# A nanobody against an S4 domain, one mutant at a time

The starting design is a 125-residue nanobody that lays CDR2 along a strand of its target and rests CDR3 against the end of a helix. That target is an RNA-binding S4 domain-containing protein.

Target sequence: MTSFKINSEYIELIKLLKACGVAENGGHAQAMVDAGDIRVNGEIEKRKRAKLKPGDKVETPQGSITIE

Starting design: QVQLQESGGGLVQAGGSLRLSCTTSGFTSSIKAISWFRQAPGEEREFVGAINWKGEYWYYADSVKGRFTISRDNAKNTFYLQMNSLKTEDTAVYYCAAAKRNGLMATGPRNYDYWGQGTQVTVSS

Structure prediction before any mutation:
Amino acid sequence: MTSFKINSEYIELIKLLKACGVAENGGHAQAMVDAGDIRVNGEIEKRKRAKLKPGDKVETPQGSITIE
Amino acid sequence: QVQLQESGGGLVQAGGSLRLSCTTSGFTSSIKAISWFRQAPGEEREFVGAINWKGEYWYYADSVKGRFTISRDNAKNTFYLQMNSLKTEDTAVYYCAAAKRNGLMATGPRNYDYWGQGTQVTVSS
């Protein structure tokens, strides 16, 4: 299980994708979200600023990430 | 240029604790992440864990998760690796490394641009 720890109540999806390295920059992250490449808790997530909280699971083309 | 210097290594009994330090200096404005790696004799360097420069996000190797914690001091030029519940298999030279790019899950050594000289940690049974 790949886990990504945060020190705040949430992290925005775009920021998560950049911080973990799935996306190289904001434009890449936005393109992935727009293309429907990202699922949050099993559902395709199209909102690039979706707030992800501890316990949320994010599926990406490079693998699944659990927020802690 | 960026310089990294590790310290705090030594001999410790299994079950014990040890804290390593990584002091950063030079042109650090380009640094996005600090990581710890370790290398046992005859093995490749192994990712241990990473923290982003601002101290907001962490990623740890499964073998150390729950036992090791990375932190940053108030002066923001020193990073620590707190190692608890040490095992003999944790014996290695520990390196700190710095990356100019985001991506804490890019765990290969080739993703890191600057390296310290290493500090030896030996865990005896």

Numbering is sequential along each chain, with no antibody scheme applied. In the binder's CDR2, the backbones of G55 and E56 hydrogen bond to target N7, and that of W58 to target K5. Binder Y57 covers a largely hydrophobic patch around target F4. In CDR3, G103, L104 and M105 bond to the backbone of target A19 and C20. From the framework, K65 hydrogen bonds to target S3 and forms a salt bridge with target E68.

Structures and outcomes are computed, not measured, with each effect drawn from comparing predicted interfaces. Every mutant is built on and judged against the reference, the best binder design so far.

## The CDR3 tip and the edge of CDR2

What happens with G to P at position 103 and M to F at position 105 together? G103 bonds to the backbone of target A19. M105 bonds to that of target C20 and nestles among target T2, C20 and I65.

Result: A predicted loss, with no reliable pose. Proline restricts the backbone and lacks an amide hydrogen, while phenylalanine is bulkier than methionine. Either could be responsible.

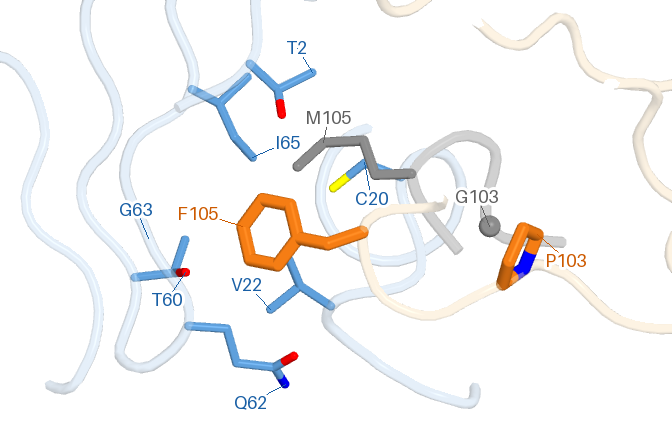
G to P at position 103 and M to F at position 105 near target T2, C20 and I65, with old side chains gray, new ones orange and target residues blue. Dashes in these pictures mark polar contacts in a single prediction; the discussion ignores those that don't recur across predictions.

How does M to I at position 105 fare alone? The side chain facing target T2, C20 and I65 stays hydrophobic but becomes branched.

Result: The prediction is a loss, and the binder's placement is uncertain. Hydrophobicity alone seems insufficient, so the site may need methionine's reach and flexibility.

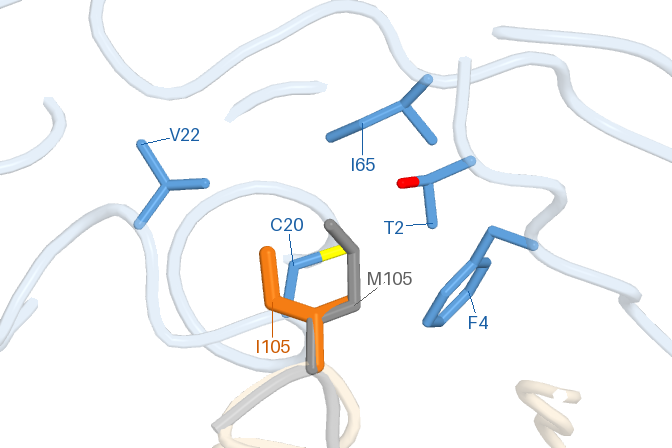
M to I at position 105, with target T2, F4, C20 and I65.

What about E to Q at position 56? Glutamine keeps the size but drops the charge of a residue whose backbone pairs with target N7.

Result: This is a predicted loss, without a trustworthy pose. Glutamine could make the same backbone bond, so the contacts do not explain it.

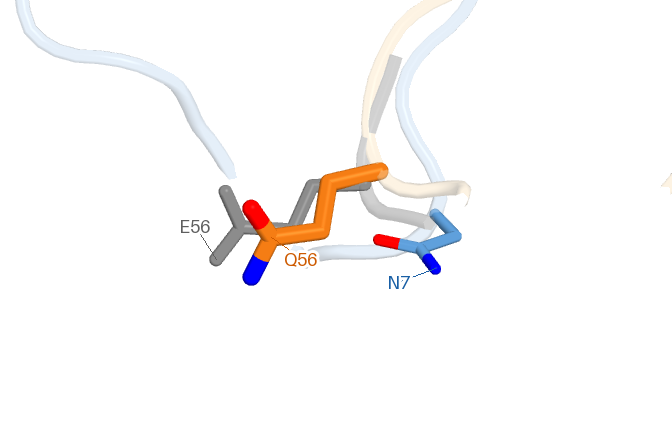
E to Q at position 56, beside target N7.

How does M to H at position 105 compare? It puts a polar ring where methionine meets target T2, C20 and I65.

Result: Histidine brings a predicted loss and no dependable pose. Like isoleucine and phenylalanine, it is less flexible than methionine, which suggests that a slender, pliable chain fits this nonpolar spot best.

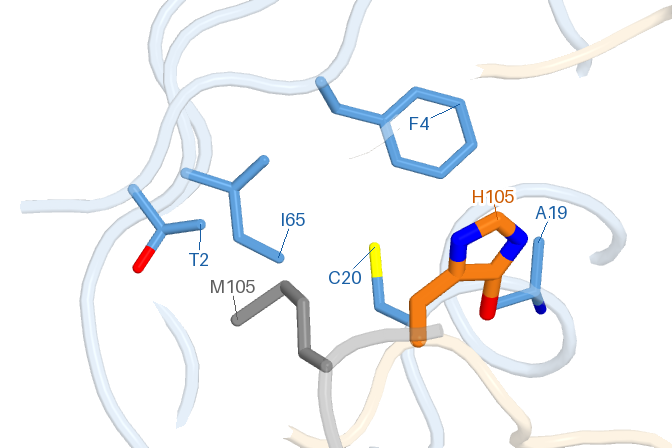
M to H at position 105, among target T2, F4, C20 and I65.

## CDR3 at the end of the helix

What does N to E at position 102 do? The asparagine only grazes target K18.

Result: A large predicted gain, and this mutant becomes the reference. E102 rests against target A19 and binder M105 now reaches target F4, although binder G103 loses its backbone bond to A19. The loop may settle differently, and a negative charge may suit nearby target K18, though no salt bridge appears.

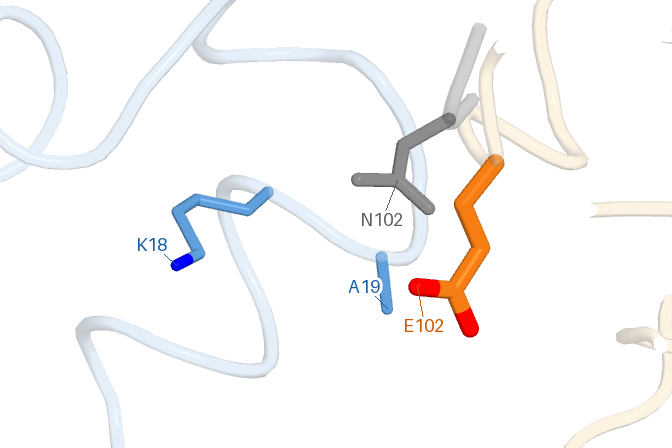
N to E at position 102, with target K18 and A19.

Next door, what follows from G to I at position 103? In the new reference, the glycine lightly brushes target K18, A19, C20 and G21.

Result: The predicted loss is large, and the binder cannot be placed with confidence. There is probably little room for a bulky side chain so close to the helix.

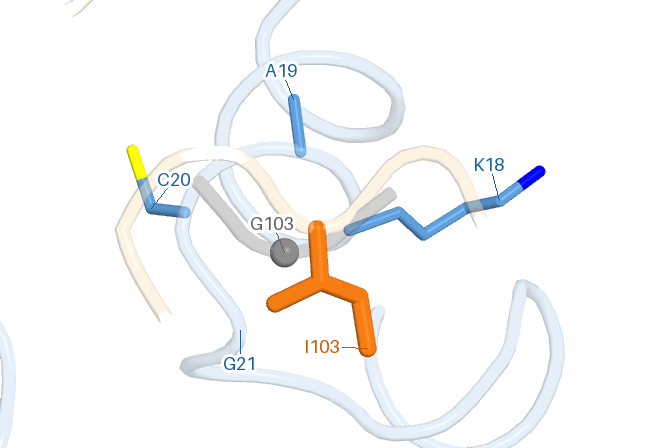
G to I at position 103, facing target K18 through G21.

And G to T at position 103? Threonine offers a smaller, polar side chain where glycine skims the same target residues.

Result: Another large predicted loss, again with an unreliable pose. Both replacements branch near the backbone, so crowding or reduced loop flexibility could explain both.

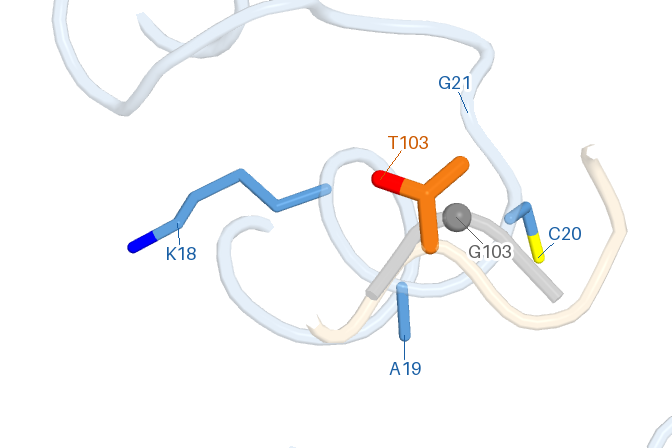
G to T at position 103, facing target K18 through G21.

## The strand and its neighboring loops

What is the effect of W to S at position 58? The tryptophan lies across target K5, I6 and N7 while its backbone pairs with K5.

Result: A large loss is predicted. S58 keeps the backbone bond but none of the packing, and binder Y57 loses touch with target I11. The broad indole ring likely supplies buried surface that backbone pairing cannot replace.

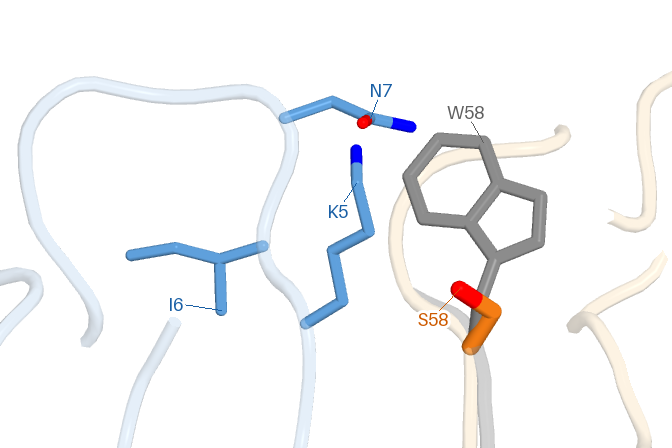
W to S at position 58, over target K5, I6 and N7.

What comes of A to R at position 106? This CDR3 alanine makes only glancing contact with target C20.

Result: The mutant shows a large predicted gain, so R106 joins E102 in the reference. The arginine lies against target G21 and hydrogen bonds to the backbone of target G21 and A23, while binder G103 regains its bond to target A19. Arginine's length and hydrogen bond donors plausibly let it engage a loop that alanine cannot reach.

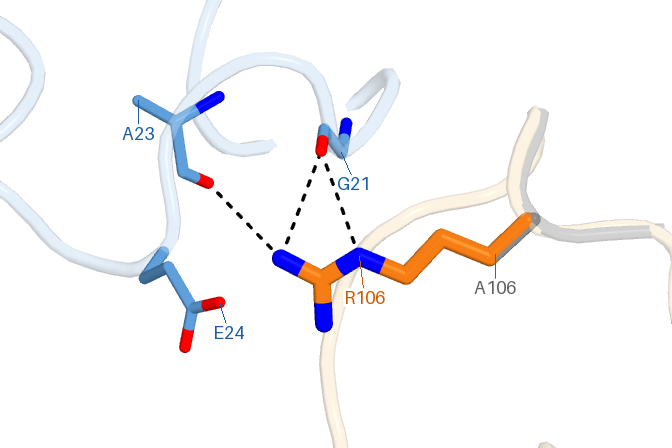
A to R at position 106, with target G21, A23 and E24.

How do G to D at position 55 and Y to R at position 57 fare together? The G55 backbone bonds to target N7, and Y57 covers target F4, I6, I11, K15 and A19.

Result: The pair produces a large predicted loss and no convincing pose. Arginine may suit the hydrophobic patch poorly, or aspartate may strain the turn, but their effects cannot be separated.

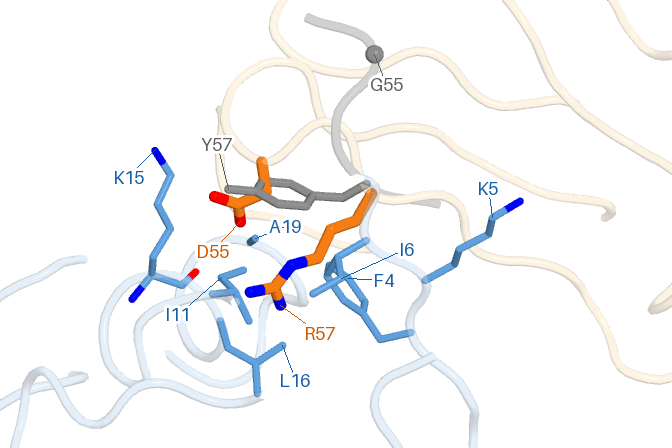
G to D at position 55 and Y to R at position 57, laid onto the reference's pose near target F4, I6, I11, K15 and A19.

Back in CDR3, what about G to S at position 103? Serine adds a small, unbranched side chain to a residue bonded to the backbone of target A19.

Result: Even serine gives a large predicted loss, leaving the pose in doubt. Every replacement tried here points toward a need for glycine's minimal size or backbone freedom.

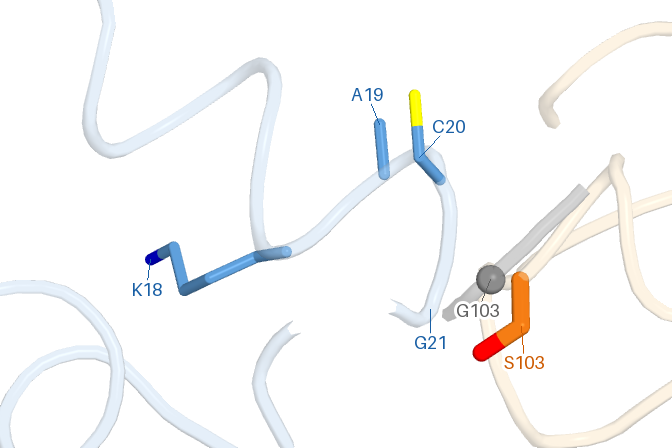
G to S at position 103, beside target K18 through G21.

What does E to T at position 56 change? The glutamate meets target N7 backbone to backbone.

Result: It comes out as a predicted loss. T56 keeps that bond and adds packing against N7, but binder G55 loses its own bond to N7. Since threonine and glutamine both remove a negative charge, that charge may matter.

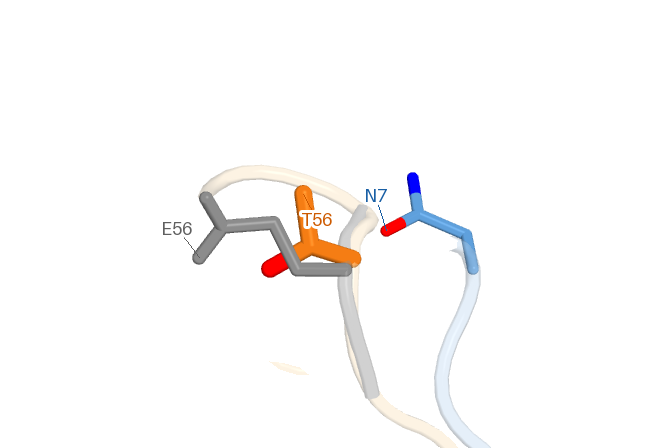
E to T at position 56, next to target N7.

What happens with R to K at position 101? In the reference, this arginine forms a salt bridge with target E24.

Result: The prediction is essentially unchanged, and the reference keeps R101. K101 has no persistent contact with the target, which suggests that this particular salt bridge contributes little.

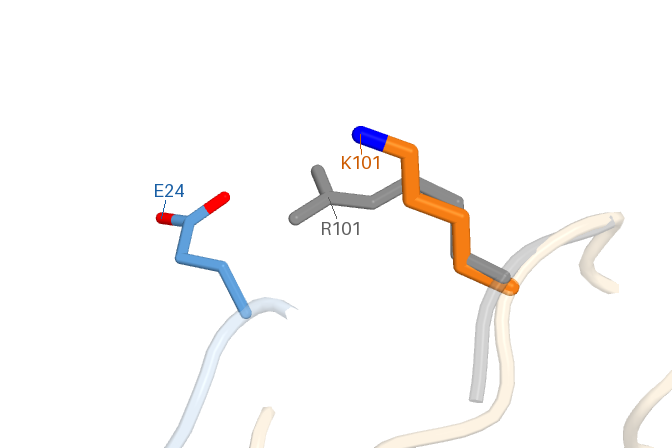
R to K at position 101, with target E24.

## Around the target's first strand

How does Y to M at position 59 play out? The tyrosine leans on target T2.

Result: A loss is predicted. M59 touches both T2 and F4 of the target, but binder R106 loses its packing on target G21 and its bond to target A23. An added local contact may be outweighed by changes in the other loop.

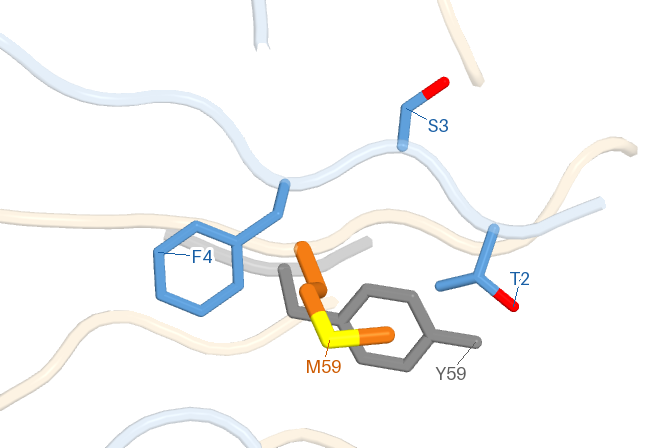
Y to M at position 59, alongside target T2, S3 and F4.

What does W to S at position 58 do now that R106 is present? The tryptophan still spans target K5, I6 and N7.

Result: Once more, the predicted loss is large. S58 retains only its backbone bond to target K5, and binder R106 lets go of target A23. A new salt bridge between binder E56 and target K15 apparently cannot make up for the missing ring.

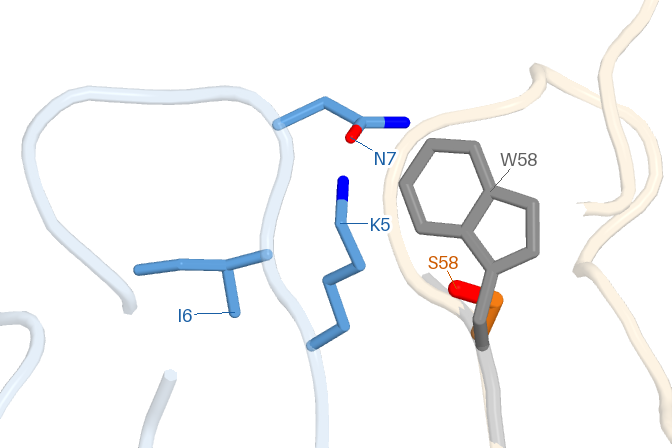
W to S at position 58, with target K5, I6 and N7.

What if W to S at position 58 comes with E to N at position 102? W58 covers target K5 through N7, while E102 now only skims target K18 and A19.

Result: Together they give a large predicted loss. S58 keeps just its backbone bond, and N102 grazes target K18. Binder E56 pairs with target K15 and binder Y59 reaches target F4, but R106 loses its bond to target A23. Serine alone already causes a large loss, so the share of position 102 is unclear.

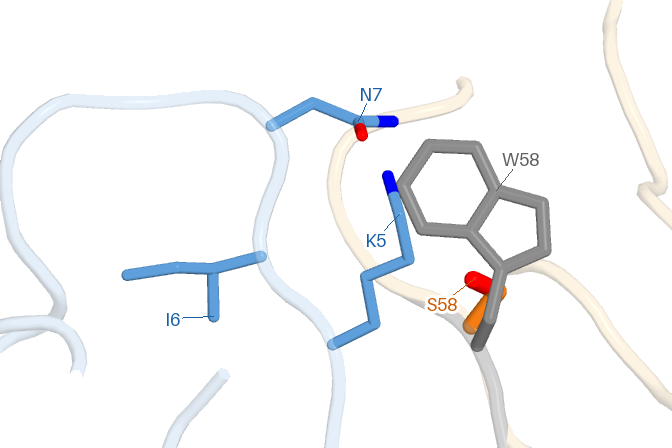
W to S at position 58 in the double mutant, with target K5, I6 and N7.

What about L to H at position 104? The leucine sits against target F4 and bonds to the backbone of target A19.

Result: The outcome is a large predicted loss, with no settled pose. A polar imidazole is probably a poor substitute for an aliphatic chain in this hydrophobic patch.

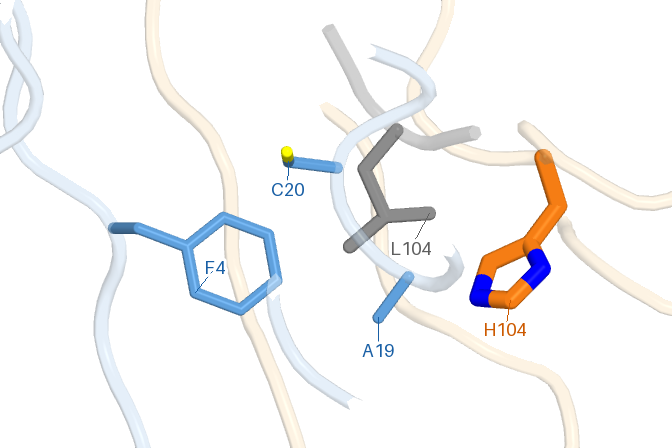
L to H at position 104, laid onto the reference's pose near target F4, A19 and C20.

How do Y to T at position 59 and L to I at position 104 work together? Y59 rests on target T2, while L104 contacts target F4 and the backbone of target A19.

Result: A predicted gain, and both substitutions enter the reference. T59 hydrogen bonds to the backbone of target S3, I104 preserves leucine's contacts, and binder Y60 now meets target K5. Binder Y57 gives up target I6 and I11, and binder K65 its bond to S3. Threonine may suit the strand pairing while isoleucine keeps the patch nonpolar, but neither can be credited alone.

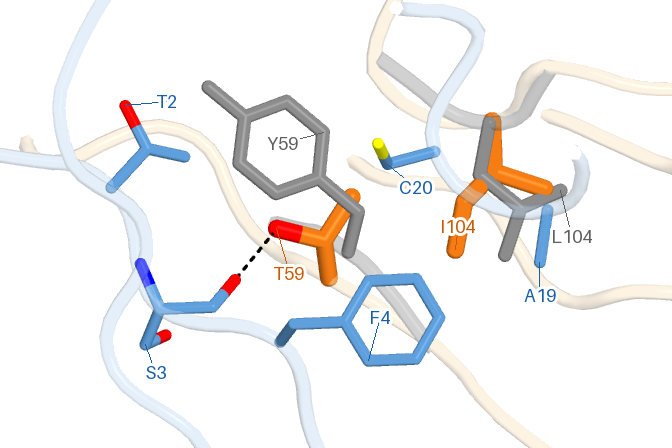
Y to T at position 59 and L to I at position 104, with target T2, S3, F4, A19 and C20.

## The whole interface

That last mutant is the best design overall, with a confidently modelled interface and a large predicted gain over the start. It carries Y to T at position 59, N to E at position 102, L to I at position 104 and A to R at position 106.

Final design: QVQLQESGGGLVQAGGSLRLSCTTSGFTSSIKAISWFRQAPGEEREFVGAINWKGEYWTYADSVKGRFTISRDNAKNTFYLQMNSLKTEDTAVYYCAAAKREGIMRTGPRNYDYWGQGTQVTVSS

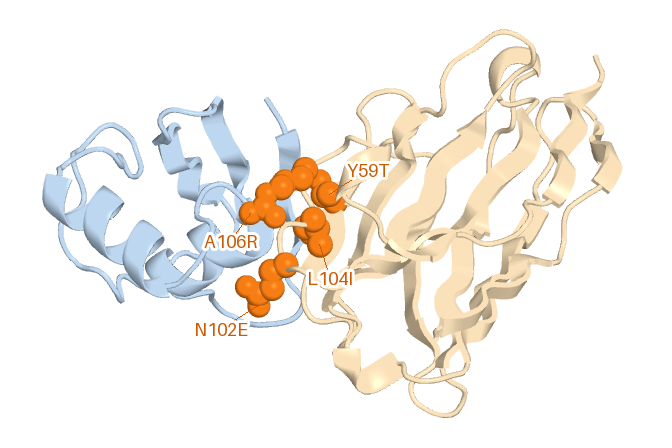
The final complex, with the target pale blue, the binder pale orange and side chains that differ from the start as orange spheres.

Along the target's first strand, the predictions favor backbone pairing supported by a broad aromatic side chain, the binder's W58. Glutamate is preferred at position 56, where it ends up in a salt bridge with target K15. Binder G55 and Y57 are best kept, though they are only tested together. Likewise, the small hydrogen-bonding T59 is supported only in combination with I104.

At the helix end, the predictions favor a CDR3 with glutamate at 102, glycine at 103, an aliphatic side chain at 104 against target F4, and flexible methionine at 105. Arginine at 106 extends the interface to the target's loop, finishing with a bond to the G21 backbone and a salt bridge to E24.

They argue against adding a side chain at binder position 103, putting histidine at 104 or 105, neutralizing 56, or trading the ring at 58 for a small polar group.